# Mutating an antibody Fv against a DUF2087 domain protein

The target was a DUF2087 domain-containing protein from Fusibacter ferrireducens.

Target sequence: MQQGIERFLDEEGKLKLWPAKKAVQEQIYAHLAQKFTPGRDYTEHEVNAILASWHTFGDLFLLRRGLIESGWLLRERNGSRYWRNPERNEEQA

Starting heavy and light chains, each numbered sequentially: VH: EVQLVESGGGLIQPGGSLRLSCAASGLTLDDRILHWVRQAPGKGLEWVSVLLAMDLPFYADSVKGRFTISRNNSKNTLYLQMNSLRAEDTAIYYCARNLHFTLGSWGQGTLVTVSS VL: DIQMTQSPSSVSASVGDRVTITCRASQGINNNLAWYQQKPGKAPQLLIYAASKLLSGVPPRFSGSGSGTDFTLTITSLQPEDFASYYCQQNSYIDSLTFGGGTKVEIK

Computed backbone of the complex, before any changes:
């Protein structure tokens, strides 16, 4: 868990609030990316289940799009599989 | 205030099946991240399985294909269906809820003994 | 799989002593490490998460430190209720959680 985002997490470690500042949003995307195992492929359903497990406000599209746009996750253009971007694995801290 | 109570343990022969239950009170299990962890007698802790939101499961390699984690929200109960049991599955089995990526609330455990 | 090597396997100590327990991960896990206490006949209880953050209600004599691969749990003034087994656990990935082998803290 990264410092500086704790106030956006509930007591179970789930994201409960979405920050306005993009710098904080990037820290949240890095945090959420840690829920995905490098080298593993995921279906969109699996990505949704993982994201649903780690946030409370029900906006899967926001979080999934942000993970793709930030480059933490990569995907096939048709959405058939998602995976951790190997070039960003070292940026978790 | 949050209580998890495991049940369903017992003595079973190798190759047998057993279903463990974990009843929750003070907490609804809907879409929560829930784990099973086991501890062989006199040994350390071993993670077994997790159930995520939308009932997405993951398993330790040692139990993949033999164990199934599930929940019944109307009974507020988590299950571990254990098939093809082996002597090395002998352990106290704990259920736990996730807290900050860790195992925050634990039940008291239920003993499973697999022997001839 | 990320292997967790915990040491020592046991330690004999007196009330008031400083006790240090270490864990080493086989690869970098950032701060994704938890510490648990387990008293005989009881389930484990979470003490520390994110390597250094004390769970609410845990006495301040417990502290955790480290990042990357090397982690330490310290009890600064051992109390009678602290005689127990302690486990570290890495939680970098939800589909692969592993525990250290445990450390038994015994009365000298």
């Amino acid at each position: 868990m990264q410092q500086g985002i704790e106030r956006f997490l509930d007591e179970e470690g789930k994201l409960k609030l979405w920050p306005a500042k993009k710098a904080v949003q990037e820290q949240i995307y890095a945090h959420l990316a840690q829920k995905f195992t490098p080298g593993r492929d995921y279906t969109e359903h699996e990505v949704n289940a993982i994201l649903a497990s780690w946030h409370t406000f029900g906006d899967l599209f926001l979080l999934r799009r942000g993970l793709i746009e930030s480059g933490w996750l990569l995907r096939e253009r048709n959405g058939s599989r998602y995976w951790r971007n190997p070039e960003r694995n070292e940026e978790q801290a | 205030e949050v209580q998890l109570v495991e049940s369903g343990g017992g003595l079973i022969q190798p190759g047998g099946s057993l279903r463990l239950s974990c009843a929750a009170s003070g907490l609804t299990l809907d879409d929560r991240i829930l784990h099973w962890v086991r501890q062989a007698p006199g040994k350390g802790l071993e993670w077994v399985s997790v159930l995520l939101a939308m009932d997405l499961p993951f398993y330790a390699d040692s139990v993949k294909g033999r164990f199934t984690i599930s929940r019944n929200n109307s009974k507020n109960t988590l299950y571990l269906q254990m098939n093809s049991l082996r002597a090395e599955d002998t352990a106290i089995y704990y259920c736990a809820r996730n807290l900050h990526f860790t195992l925050g609330s634990w039940g008291q455990g239920t003993l499973v003994t697999v022997s001839s | 799989d990320i292997q967790m090597t915990q040491s020592p396997s046991s330690v004999s100590a007196s009330v008031g002593d400083r006790v240090t327990i270490t864990c080493r991960a086989s690869q970098g896990i950032n701060n994704n490490l938890a510490w648990y206490q387990q008293k005989p006949g009881k389930a484990p209880q979470l003490l520390i998460y994110a390597a250094s953050k004390l769970l609410s209600g845990v006495p301040p004599r417990f502290s955790g430190s480290g990042s990357g691969t090397d982690f330490t749990l310290t009890i600064t003034s051992l109390q009678p209720e602290d005689f127990a087994s302690y486990y570290c656990q890495q939680n970098s990935y939800i589909d692969s959680l592993t525990f250290g082998g445990g450390t038994k803290v015994e009365i000298k």

All structures and binding outcomes described here were computed rather than measured.

## Round 1: heavy L52N

Heavy L52N brought a large loss in predicted affinity. Leu52, in CDR-H2, had only grazed Ile50 and Ser53 on a target helix, yet the asparagine variant could not be placed reliably. A polar amide may be poorly tolerated beside Ile50, or leucine may support the loop's shape. The starting design remained the baseline.

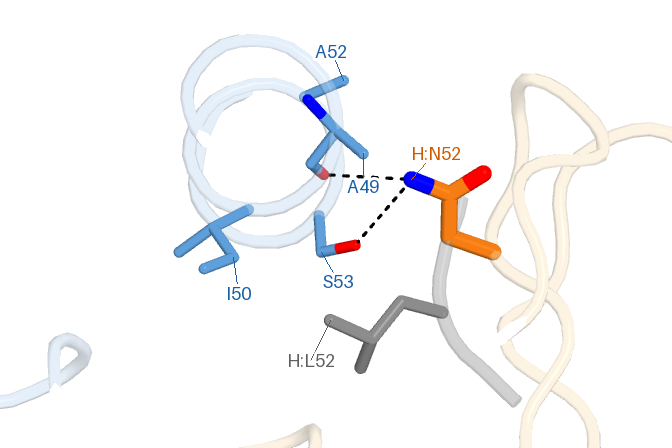
Heavy L52N near target Ala49, Ile50, Ala52 and Ser53, with the old side chain gray, the new one orange and target residues blue. In every panel, a dashed line is a polar contact in that particular model; the description keeps to bonds found in a majority of the models.

## Round 2: heavy A53I

With heavy A53I, the binder was expected to bind far less avidly. Heavy Ala53 had rested against target Ala52 and Ser53, its backbone hydrogen-bonded to the serine. Isoleucine yielded no dependable model of the complex, suggesting that so close an approach leaves little room for a branched side chain. It was discarded.

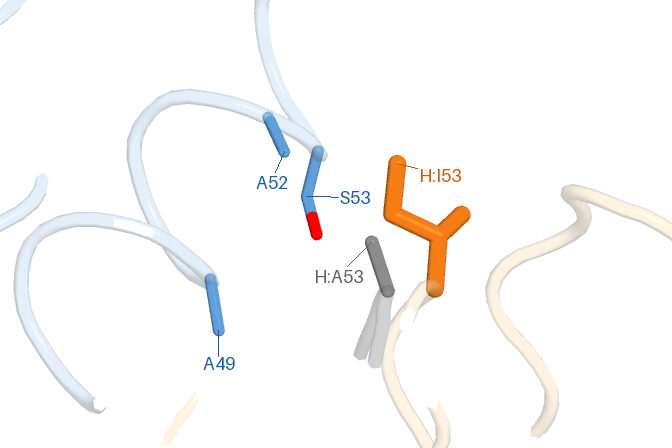
Heavy A53I beside target Ala49, Ala52 and Ser53.

## Round 3: light N30I

Light N30I was judged neutral for predicted binding. In CDR-L1, isoleucine turned a glancing contact with the target's C-terminal Gln92 and Ala93 into closer packing, and CDR-H3 gained contacts with target Glu11 and Glu12. These additions brought no evident benefit, and Asn30 stayed.

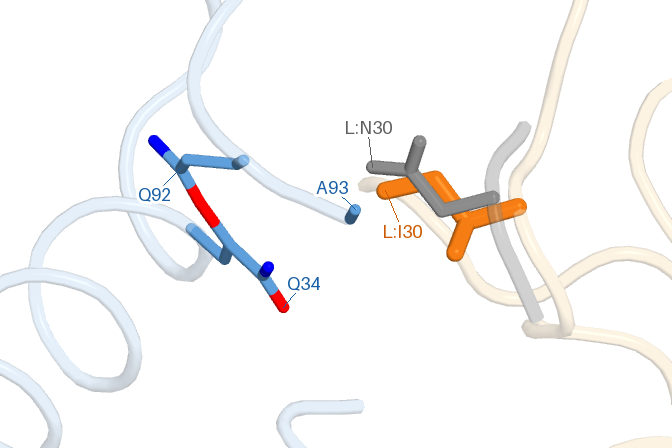
Light N30I with target Gln34, Gln92 and Ala93.

## Round 4: heavy F101G

The next mutation, heavy F101G, helped predicted binding. Phe101, in CDR-H3, had lain against target Lys35 and Trp54, whereas glycine merely brushed Trp54. Meanwhile, neighboring heavy His100 gained contact with target Gly13. Removing the ring may have relieved crowding or let the loop settle more favorably. This variant became the baseline.

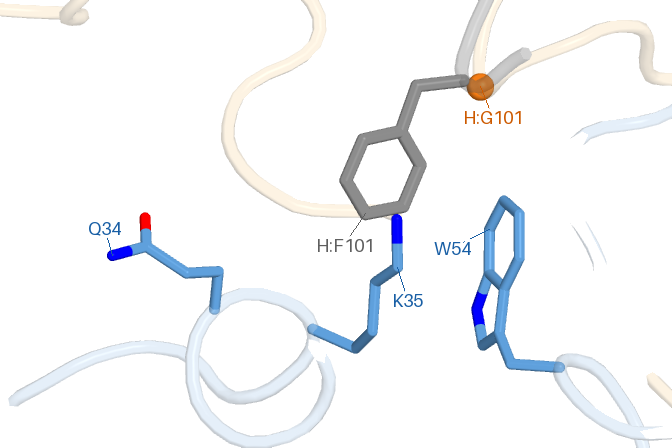
Heavy F101G facing target Gln34, Lys35 and Trp54.

## Round 5: heavy M54F

Taken on its own, heavy M54F appeared binding-neutral in the predictions. Met54, in CDR-H2, covered target His45, Asn48, Ala49 and Ala52. Phenylalanine preserved that footprint and also reached target Leu60, so this helical surface seemed to accept either large hydrophobic side chain. Methionine was retained.

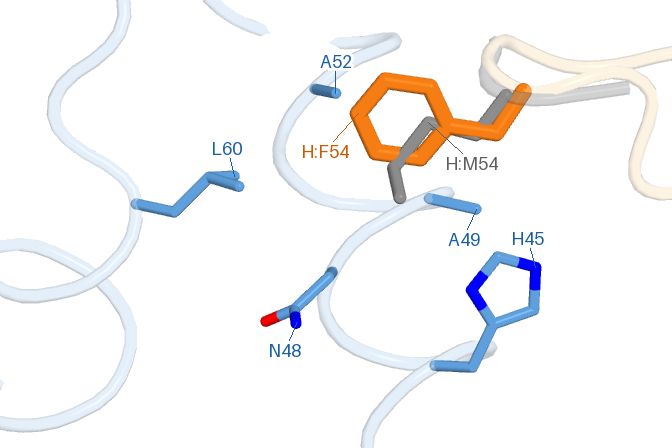
Heavy M54F against target His45, Asn48, Ala49, Ala52 and Leu60.

## Round 6: heavy L56F

With heavy L56F in place, the binder underperformed the baseline in predicted binding. Phenylalanine kept this CDR-H2 leucine's contacts with target Glu46 and Ala49 and added His45. Elsewhere, heavy Leu52 met target Ala49, but heavy His100 lost target Gly13. The larger ring may have shifted the overall fit, and it was not kept.

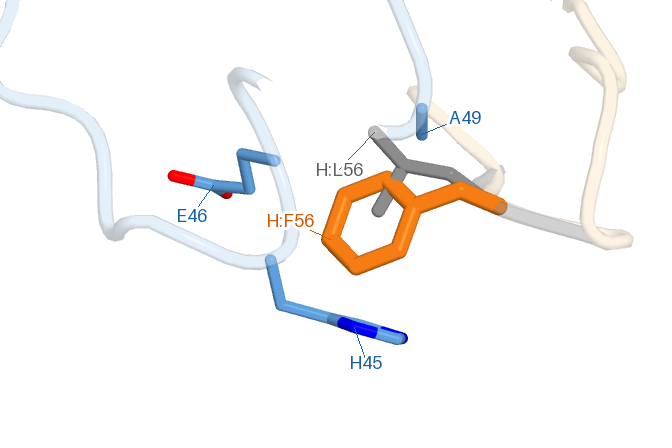
Heavy L56F alongside target His45, Glu46 and Ala49.

## Round 7: heavy H100N + light Y93L

The variant heavy H100N + light Y93L showed essentially no change in predicted affinity. Asn100 kept the backbone-to-backbone hydrogen bond with target Glu12 and the contact with Gly13, but lost histidine's hydrogen bond to the Glu11 backbone and its packing against both glutamates.

In CDR-L3, Tyr93 had spanned target Phe36, Thr37 and Pro38, while leucine reached only Thr37. Heavy Leu52 also parted from target Ile50. The lost contacts seemed dispensable, although opposing effects could have canceled. Neither mutation was adopted.

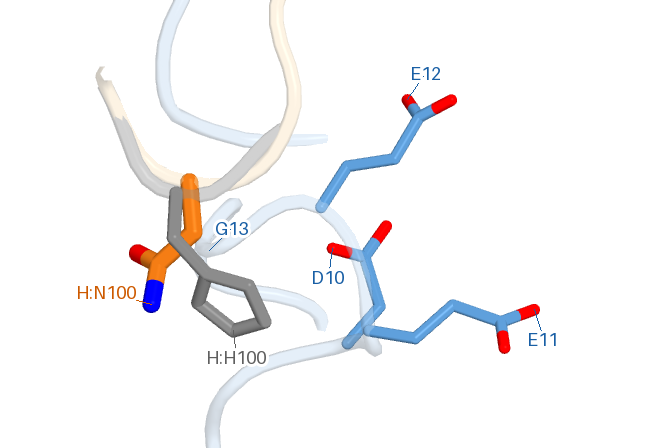
Heavy H100N beside target Asp10, Glu11, Glu12 and Gly13.

## Round 8: light N30Q

With light N30Q, the binder was expected to bind much as before. Asparagine had skimmed target Gln34 and Gln92, and the longer glutamine skimmed only Gln34. As with isoleucine, this peripheral position seemed to matter little, and the baseline stood.

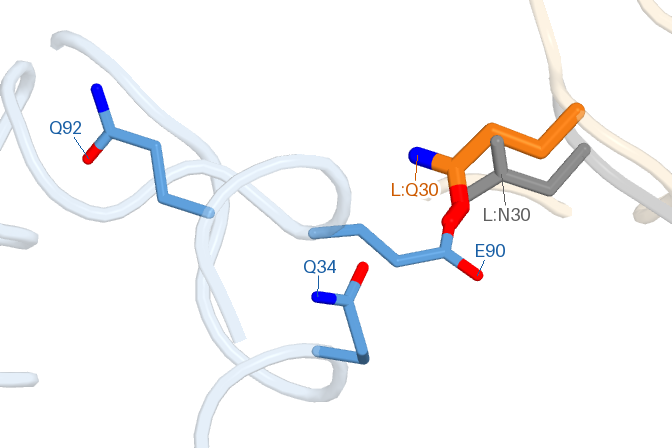
Light N30Q near target Gln34, Glu90 and Gln92.

## Round 9: heavy D31K

Heavy D31K counted as a setback for predicted binding. Both residues at this CDR-H1 position made only marginal contact with target Lys14, so direct contacts did not explain the loss. Reversing the charge may have turned a distant attraction to that lysine into repulsion. Asp31 was retained.

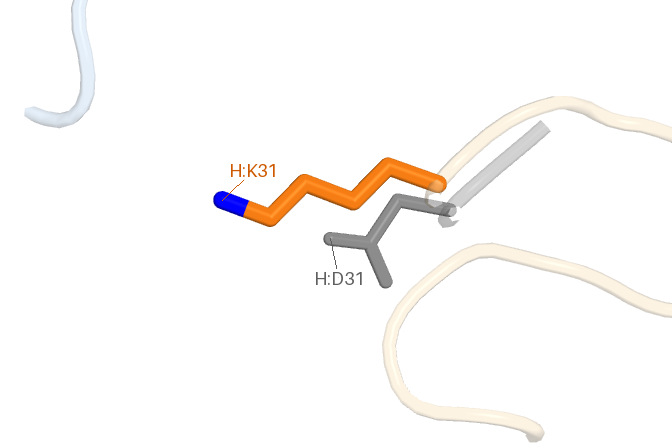
Heavy D31K, with no target residue close enough to be drawn.

## Round 10: heavy A53S

The mutation heavy A53S hurt predicted binding. Serine preserved alanine's contacts and added hydrogen bonds to target Ser53 and the backbone of target Ala52, while heavy His100 lost target Gly13. The new bonds may not have repaid the cost of stripping water from a hydroxyl in a confined space. Together with the isoleucine result, this suggested a site suited to a small, nonpolar residue, and alanine stayed.

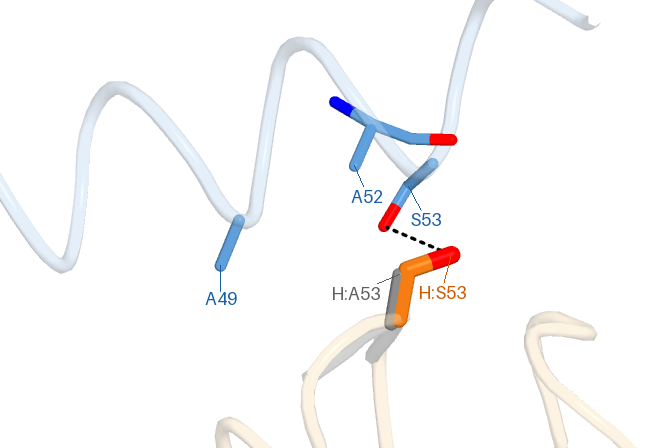
Heavy A53S next to target Ala49, Ala52 and Ser53.

## Round 11: heavy F58R

By itself, heavy F58R appeared to leave predicted binding unchanged. Phe58, in CDR-H2, had leaned against target Arg40. Arginine formed a salt bridge with target Glu46 but brought its positive charge close to Arg40, so attraction and repulsion may have balanced. Light Ile94 gained target Trp54, and heavy Leu52 lost target Ile50. The mutation was set aside.

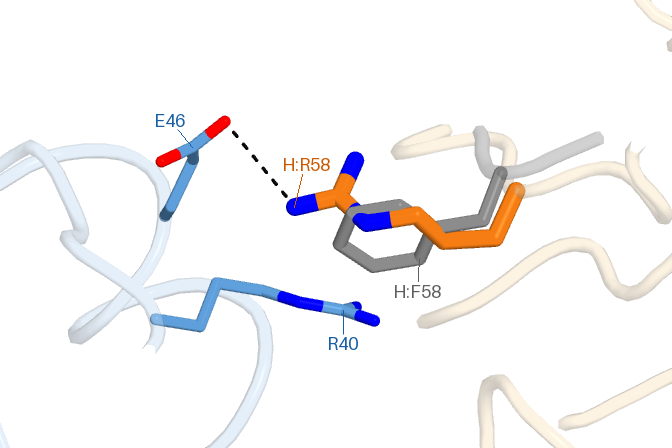
Heavy F58R with target Arg40 and Glu46.

## Round 12: light N31E + light Y93T

Carrying light N31E + light Y93T, the binder outperformed the baseline in predicted binding. Asn31, in CDR-L1, had made no consistent contact, and glutamate only grazed target Met1. Thr93 retained target Thr37 but gave up tyrosine's contacts with Phe36 and Pro38, as leucine had in round 7. These contacts did not account for the gain, and neither mutation was tested alone. Both entered the baseline.

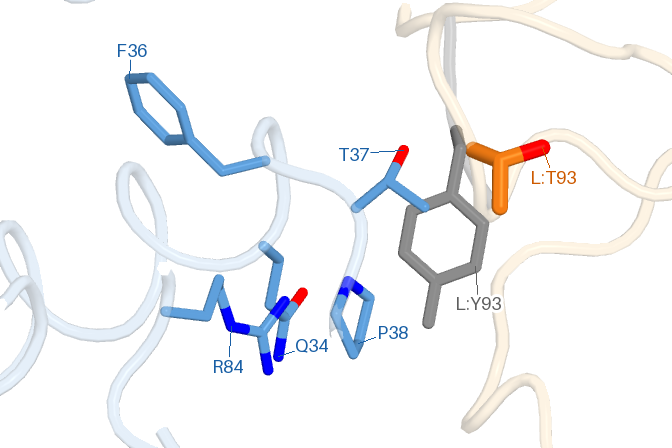
Light Y93T near target Gln34, Phe36, Thr37, Pro38 and Arg84.

## Round 13: light D95Y

Light D95Y produced a large gain in predicted affinity. Asp95, in CDR-L3, had formed a salt bridge with target Arg40. Tyrosine instead lay against target Ile50 and hydrogen-bonded to target Trp54 and the backbone of Lys35. Light Ile94 also gained Trp54, while heavy Leu99 lost target Glu12 and light Thr93 lost target Thr37.

Tyrosine pairs a broad nonpolar ring with a hydroxyl that can both donate and accept hydrogen bonds. That combination probably suited this mixed surface well enough to outweigh the lost ion pair. The variant became the baseline.

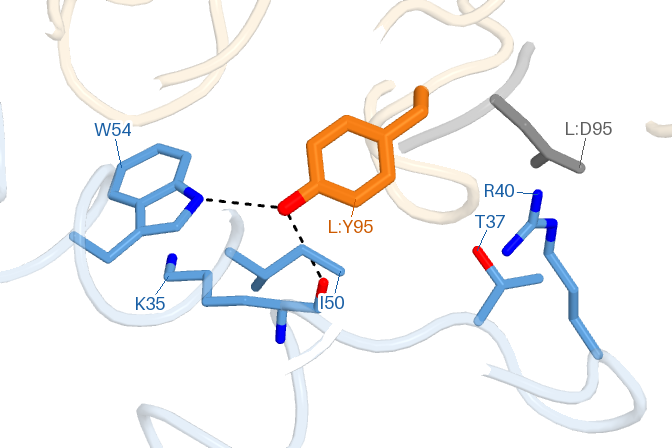
Light D95Y among target Lys35, Thr37, Arg40, Ile50 and Trp54.

## Round 14: light Y95P

With light Y95P, the binder was expected to bind far less avidly, and its placement on the target became uncertain. Proline lacks the reach and the hydroxyl with which tyrosine had engaged target Lys35, Ile50 and Trp54. Its constrained backbone may also have distorted CDR-L3. Tyr95 was kept.

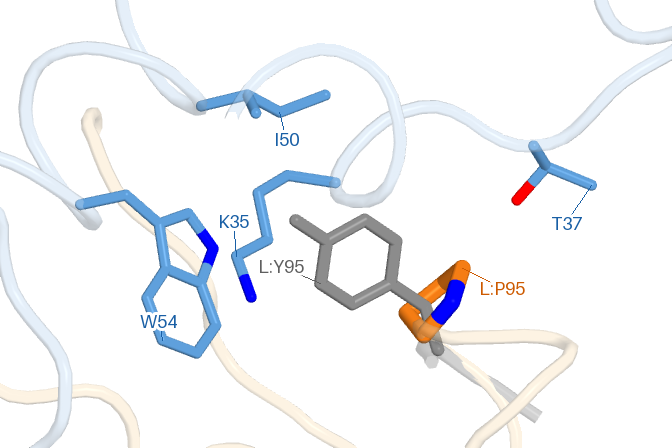
Light Y95P laid onto the earlier design's pose, with target Lys35, Thr37, Ile50 and Trp54.

## Round 15: heavy A53Y + light N30K

Heavy A53Y + light N30K rated as a severe setback for predicted binding. No trustworthy complex emerged, leaving the new contacts unknown. Heavy Ala53 had fitted closely against target Ala52 and Ser53, whereas light Asn30 had only brushed target Gln92. Earlier rounds made crowding by tyrosine the likelier cause, but the lysine's effect was not isolated. Both were discarded.

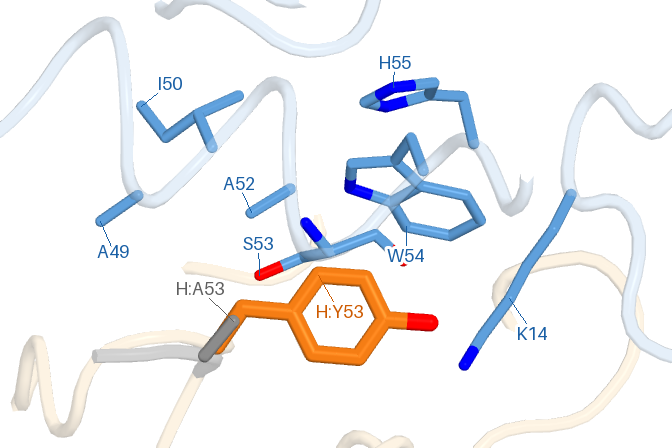
Heavy A53Y laid onto the earlier design's pose, with target residues including Ala49, Ala52, Ser53 and Trp54.

## The final design and the target's preferences

The best design came from round 13 and carried heavy F101G + light N31E + light Y93T + light D95Y. Its interface was modelled with confidence, and its predicted binding far exceeded that of the starting design.

Final sequences: VH: EVQLVESGGGLIQPGGSLRLSCAASGLTLDDRILHWVRQAPGKGLEWVSVLLAMDLPFYADSVKGRFTISRNNSKNTLYLQMNSLRAEDTAIYYCARNLHGTLGSWGQGTLVTVSS VL: DIQMTQSPSSVSASVGDRVTITCRASQGINENLAWYQQKPGKAPQLLIYAASKLLSGVPPRFSGSGSGTDFTLTITSLQPEDFASYYCQQNSTIYSLTFGGGTKVEIK

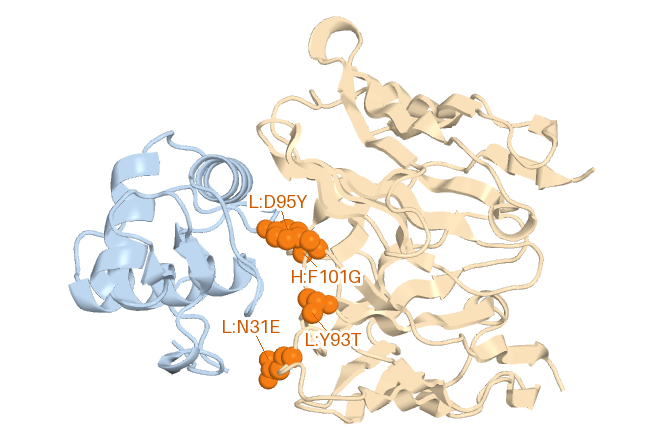
The final complex, with the target pale blue, the binder pale orange and side chains that differ from the start as orange spheres.

Along the target helix from His45 to Trp54, the predictions favored closely fitted nonpolar residues: heavy Leu52, Ala53 and Leu56, with methionine or phenylalanine at heavy 54. Heavy Ile33, which was never varied, covered target Ser53 and Trp54. Around target Lys35, Ile50 and Trp54, they favored tyrosine at light 95, flanked by light Ile94, and glycine over phenylalanine at heavy 101.

The target's acidic loop had polar partners. Heavy Arg32 and Arg97 formed salt bridges with target Glu12, while heavy Asn98 and His100 hydrogen-bonded to the loop's backbone. Light Lys53 paired with target Glu6. Of these binder residues, only His100 was varied, and only in a double mutant.

The predictions argued against enlarging heavy Ala53 or making it polar, and against asparagine at heavy 52, phenylalanine at heavy 56, lysine at heavy 31 and proline at light 95. Extra contacts at light 30 or heavy 54 earned nothing. Overall, the models favored side chains matched to the local space and polarity over those that simply touched more of the target.